# Substitutions in a minibinder against a PTS sugar transporter subunit IIA

The binder covered a surface formed by a loop and neighbouring helices on PTS sugar transporter subunit IIA from a Verrucomicrobiota bacterium. This surface mixed nonpolar side chains with charged ones, particularly arginines, and the 66-residue minibinder met it with its first and third helices.

Target sequence: MINTKTLESLRTAAFVNPLAAGSEIEAIERLLEELKTNPLVANLTELKRTIFERQKVDPPFLPMGVAFPHARTDSVRGIVVVVGISPQPIPFSVGSAKLVLLIGVPKKAVAEYLELTSFLARHLRGEKVLDRLMGTTNIEQFLAAFAP

Starting binder sequence: MSEEERARRFENAALYAAAKGSPGDFTREEVEELYAEFSASDDEDVRLKAEAAYKLLMGEIDEAER

A model of the two together, with the target as the first chain:
């Protein structure tokens, strides 16, 4: 089971469904808009720069069609998460994504980073999990959909 | 390829393996060697990426050997 602190970070995530975007760049920019007023974001411009730098070379992408633009950066004071769902797959350089998980993690949050990445990788591989996630309309439903 | 980029690729491969439920072509010996190499780095971010990758890949290798 994911610990309470890491789960709390997911429970406060911004949620975008439908994510109306035709490209990787547009998708990430649309999700970053949800963070403009987030008090945990110390420097949105730096967060954007760091995420796009990671996307330029070997961007993280999971086999079931989940894009995972994330960065460890002190441009955030705590873990920030934005969930984007697109019924129409969005072209990314390494595949087409129906689900985009944008995550910023402060460098000091080492244990939380390890827990979050492991939780997401392991729980997204379940049969029909992506299908259930696609049908959710808020972050609470989204998190409940990981439970079979 | 820079050390930072190599560590990033190691972590990405590990995330992919965990999401797929298979260690792919990684052997235990290869993962231990990569982890040892990156653990010697002066760059904290490189060390953390390697730790994340190690835990994920060793988990999949252990499952595959069961």

All structures and effects on binding came from prediction and are presumably reasonable estimates, but none was measured. Each round altered the baseline, meaning the best binder up to that point.

## 1. L15F and L48M

Binder L15, in helix 1, lay against target F68 and T117, while L48, in helix 3, touched target R72, Y113 and L114. The double substitution left predicted binding about level, and the baseline stayed. F15 additionally reached target P60, L62 and A121, whereas M48 touched R72 and V110. Losses elsewhere, including binder E11's salt bridge to target R54, may have offset the ring's wider reach.

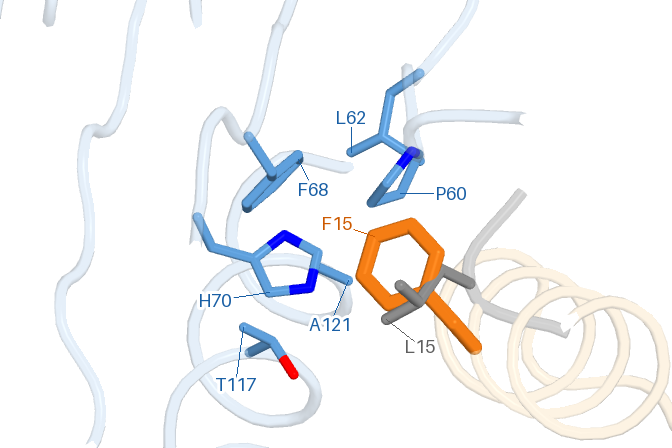
L15F is shown near target P60, L62, F68, T117 and A121, with the old side chain gray, the new one orange and target residues blue. These views use one predicted model apiece and draw its polar contacts as dashes; a bond that most other predictions lack is treated as absent in the text.

## 2. R8S and A52G

Binder R8 rested against target R54 and hydrogen-bonded to the V57 backbone; binder A52 grazed target Y113 and L114. The pair came out ahead in the prediction and was carried forward. S8 only brushed R54, and G52 made no lasting contact. Removing a positive charge beside a target arginine may have helped, but neither substitution was tested alone.

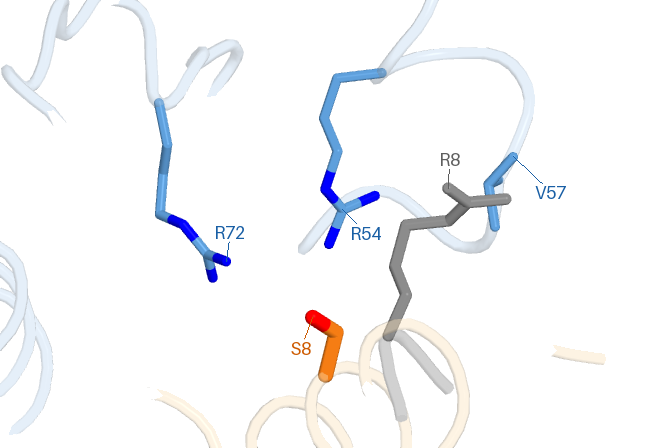
R8S is shown with target R54, V57 and R72.

## 3. R9N

Binder R9 formed a salt bridge with D58 in the target loop. Asparagine was predicted to diminish binding and was not kept. The complex could not be modelled reliably, though a shorter, neutral side chain would be expected to lose that charge pairing.

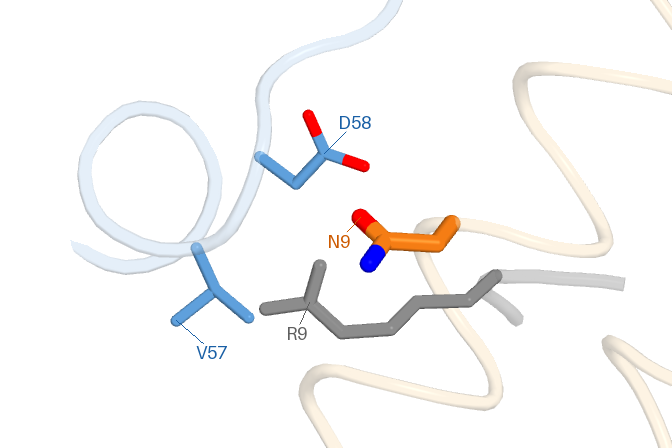
R9N is shown with target V57 and D58.

## 4. D45S

Binder D45, in helix 3, made only glancing contact with target R72 and K107. Serine was computed to be favorable and joined the baseline. S45 had no persistent contact, but binder E11 gained a salt bridge to target R72, and binder Y16 a hydrogen bond to the target F61 backbone. Removing the aspartate perhaps freed R72 to pair with E11.

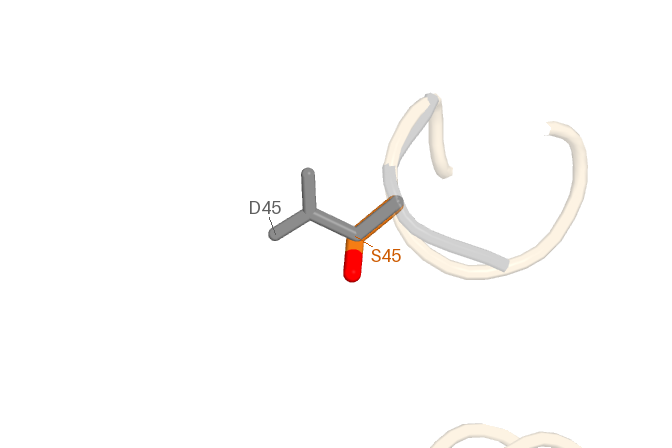
D45S is shown with the old binder laid onto the new pose and no target residue close enough to draw.

## 5. Y16W

Binder Y16 touched target L62 and hydrogen-bonded to the F61 backbone. The tryptophan variant was a far poorer predicted binder and was dropped. W16 kept the hydrogen bond and met target P63, but the binder shifted, losing the salt bridges from its R9 and E11. The larger ring probably could not fit without displacing helix 1.

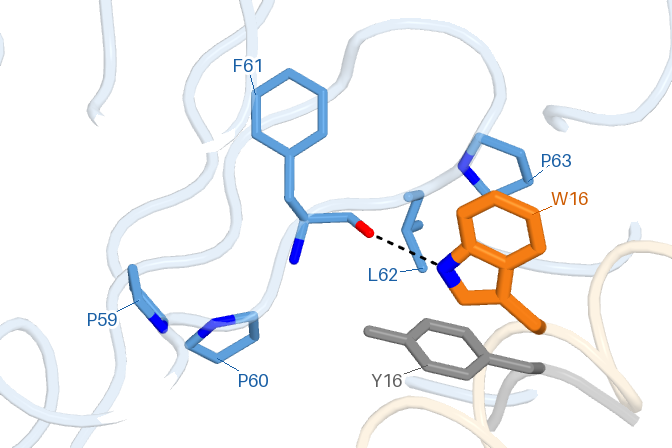
Y16W is shown with target F61, L62 and P63.

## 6. N12L and K49Q

Binder N12 hydrogen-bonded to target R54 and to the side chain and backbone of D58, and touched P60. Binder K49 lay against target R72. Together the substitutions underperformed in silico, leaving the baseline in place. L12 touched D58 and P60 without hydrogen bonds, and Q49 contacted R72 and V110. Losing the amide's bonds was a plausible cause, although K49Q may have contributed.

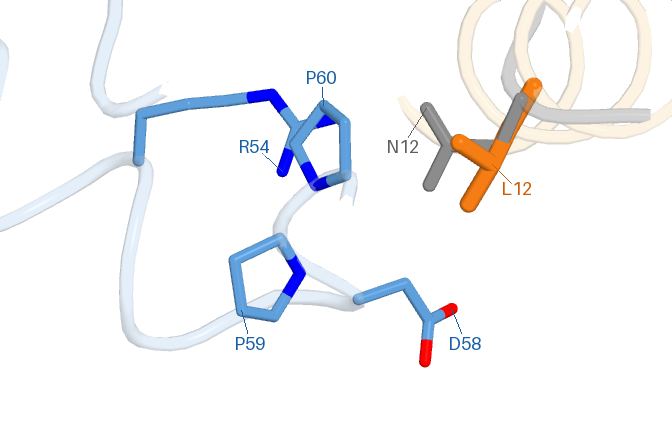
N12L is shown with target R54, D58 and P60.

## 7. E11D

Binder E11 paired with target R72 and rested against Y113 and L114. Aspartate came out behind in the prediction and was set aside. D11 paired with target R54 instead and lost the contacts with Y113 and L114, suggesting that reach toward that helix mattered more than charge alone.

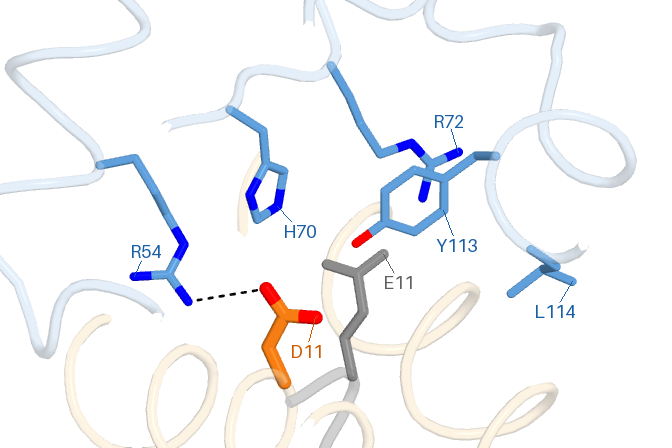
E11D is shown with target R54, R72, Y113 and L114.

## 8. N12R

Arginine replaced binder N12, the hydrogen-bonding partner of target R54 and D58. This was computed to be strongly unfavorable and was not retained. R12 formed a salt bridge with D58, but the pose moved and binder Y16 lost its bond to the target F61 backbone. A charge pair apparently could not replace the compact amide's fit against the loop.

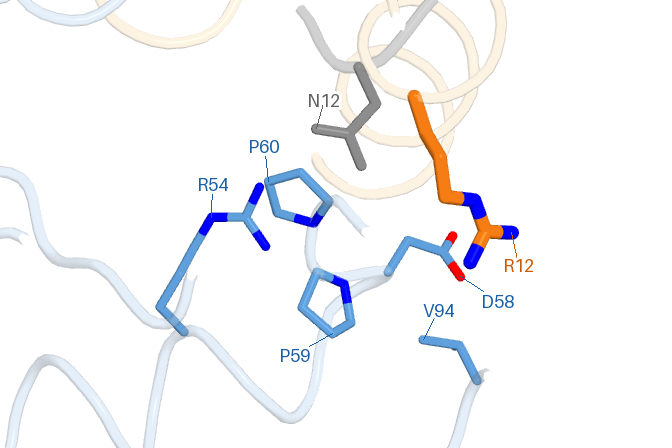
N12R is shown with target R54, D58 and P60.

## 9. L15S

Binder L15 sat against target F68 and T117. With serine there, the design fell far behind in the prediction, so leucine stayed. No dependable pose emerged; a small polar side chain presumably left this largely nonpolar patch unfilled.

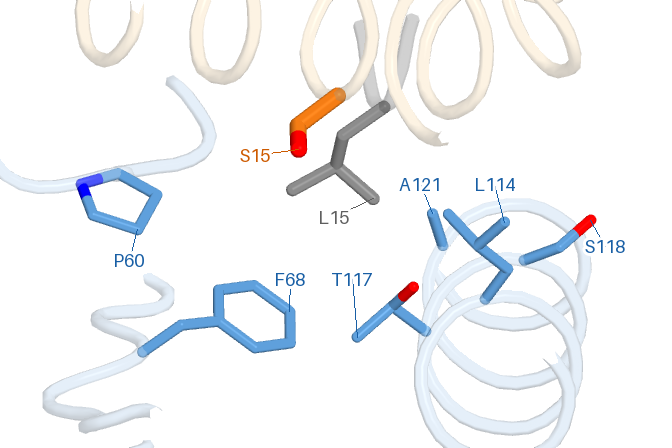
L15S is shown with target F68, T117 and A121.

## 10. E11Y

Tyrosine replaced binder E11, which had bridged to target R72 and touched Y113 and L114. The substitution was predicted to boost binding greatly and entered the baseline. Y11 lay against target L114 and hydrogen-bonded to T117 and the backbones of L114 and S118. The pose shifted, bringing binder L15 onto target A121 and binder A19 onto target L62. A ring tipped with a hydroxyl seemed to suit this helix better than a carboxylate.

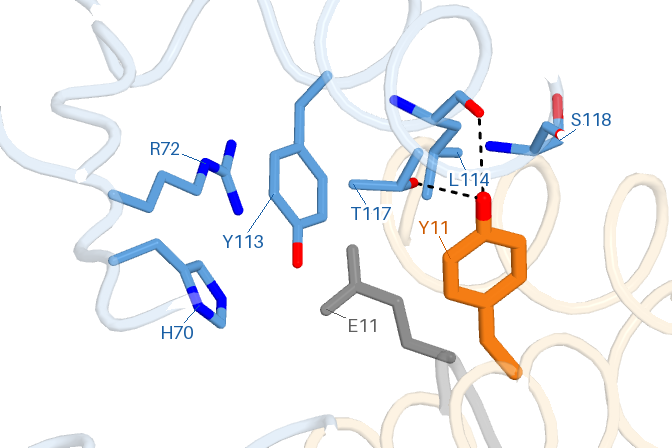
E11Y is shown with target R72, Y113, L114, T117 and S118.

## 11. Y16H

Binder Y16 now rested on target L62 and P63. Histidine made little difference in silico, and tyrosine remained. H16 kept only the P63 contact, suggesting that a smaller ring sufficed beside the loop.

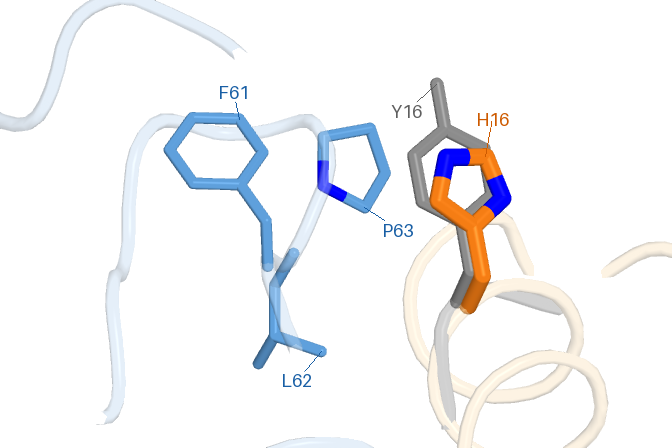
Y16H is shown with target F61, L62 and P63.

## 12. E60M

Binder E60, in helix 3, formed a salt bridge with target R125. Methionine was computed to be roughly neutral and was not adopted. M60 found no stable partner, so the bridge seemed dispensable, though new contacts by binder Y16 and A18 may have compensated.

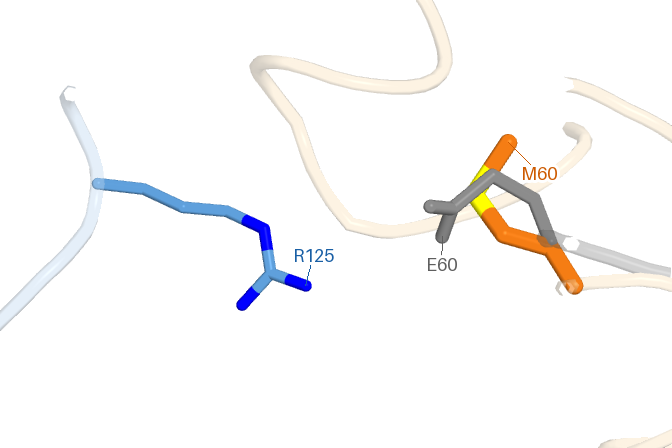
E60M is shown with target R125.

## 13. L15A

Binder L15 now contacted target T117 and A121. The alanine variant underperformed badly in silico and was discarded. A15 only skimmed target L62 and A121. Together with the serine result, this suggested a need for nonpolar bulk.

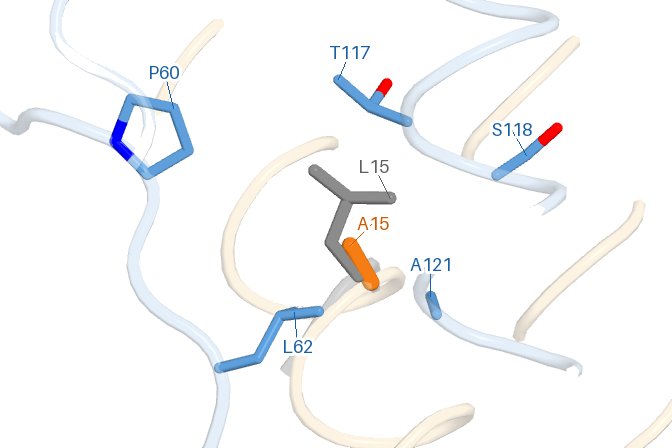
L15A is shown with target L62, T117 and A121.

## 14. Y11S

Binder Y11 lay on target L114 and hydrogen-bonded along that helix. Serine gave a poorer predicted binder, so tyrosine was retained. S11 scarcely reached L114 and made none of those bonds, probably because its hydroxyl sat too close to the binder's own backbone.

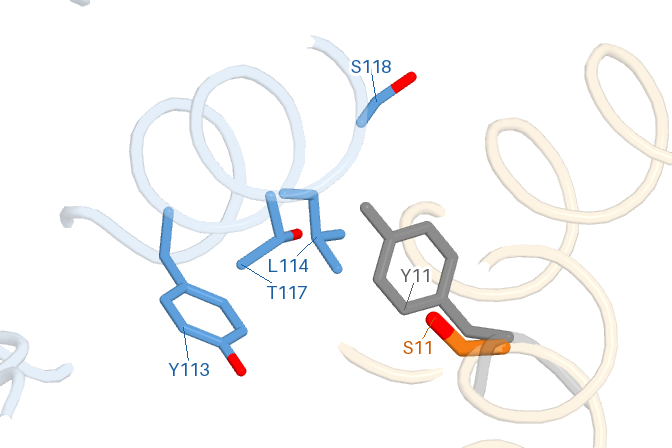
Y11S is shown with target L114, T117 and S118.

## 15. A19M

Binder A19 nestled among target L62, P63, M64 and A121. Methionine was predicted to diminish binding sharply and was rejected. M19 reached target F68 but lost P63 and M64, while binder E5 and R9 lost their contacts with target V57 and D58. The extra length likely pried helix 1 from the loop.

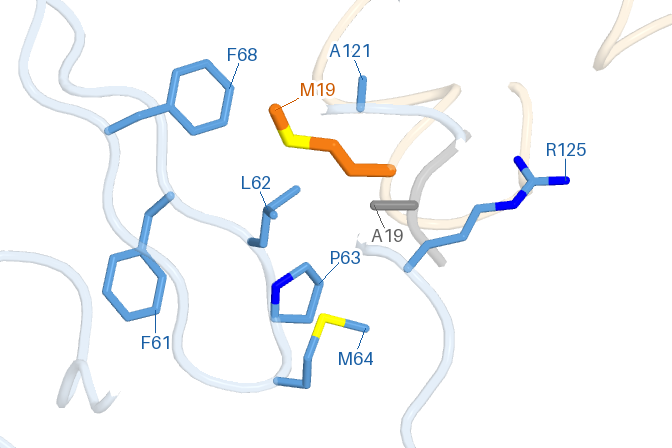
A19M is shown with target L62, P63, M64, F68 and A121.

## 16. A19L

Leucine replaced binder A19 in the same niche between the target loop and A121. It came out far behind in the prediction, and alanine stayed. L19 touched only A121, and binder E5 and R9 again lost their loop contacts, pointing to a shortage of space.

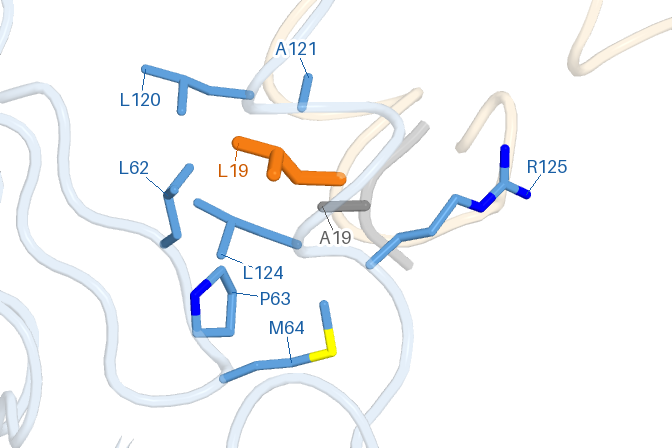
A19L is shown with target L62, P63, M64 and A121.

## 17. Y11V and A19Y

Binder Y11 was hydrogen-bonded to the target helix around T117, and binder A19 was tucked against target L62, P63, M64 and A121. The combination was computed to be highly unfavorable, and the baseline stood. The binder could not be placed with confidence. Both lost hydrogen bonds and crowding at position 19 were plausible causes, but could not be separated.

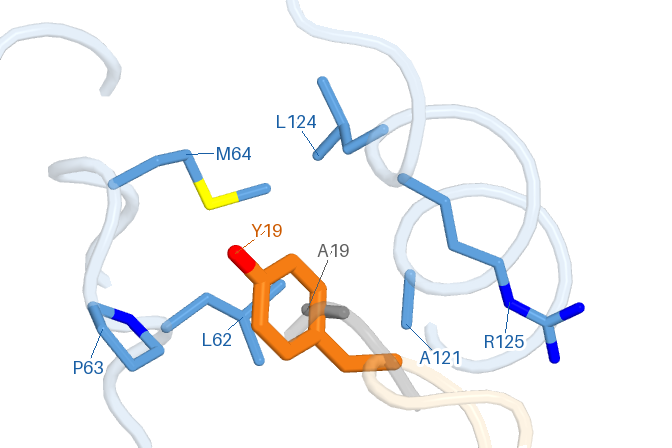
A19Y is shown with target L62, P63, M64 and A121.

## The final design and what the predictions favored

The best design arose in round 10 and carried R8S, E11Y, D45S and A52G. It was a far better predicted binder than the start, with a confidently modelled interface.

Final binder sequence: MSEEERASRFYNAALYAAAKGSPGDFTREEVEELYAEFSASDDESVRLKAEGAYKLLMGEIDEAER

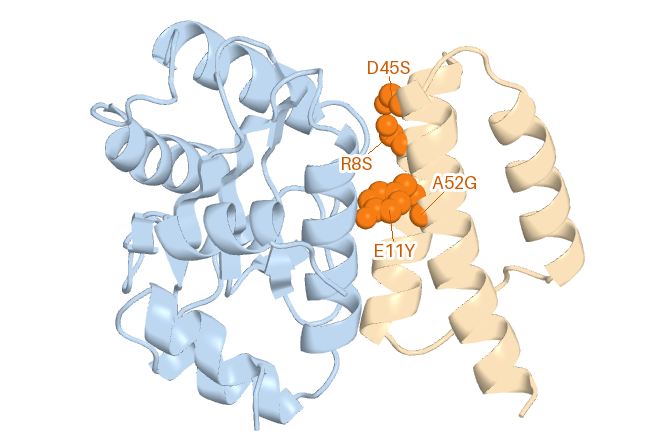
The final complex is shown with the target pale blue, the binder pale orange and side chains that differ from the start as orange spheres.

The predictions favored an interface carried by binder helix 1. They preferred arginine at position 9 and asparagine at 12, both facing target D58, and tyrosine at 11, spanning target L114 to S118. Position 15 called for a large nonpolar side chain against target T117 and A121. Position 16 accepted tyrosine or histidine beside target P63, and position 19 favored a small alanine between the target loop and A121.

Binder helix 3 seemed more forgiving. The salt bridge from position 60 appeared optional, and serine was preferred to aspartate at 45, where it hydrogen-bonded to target R72 in the final model. The predictions argued against asparagine at binder position 9, short side chains at 11 or 15, arginine at 12, tryptophan at 16 and added bulk at 19.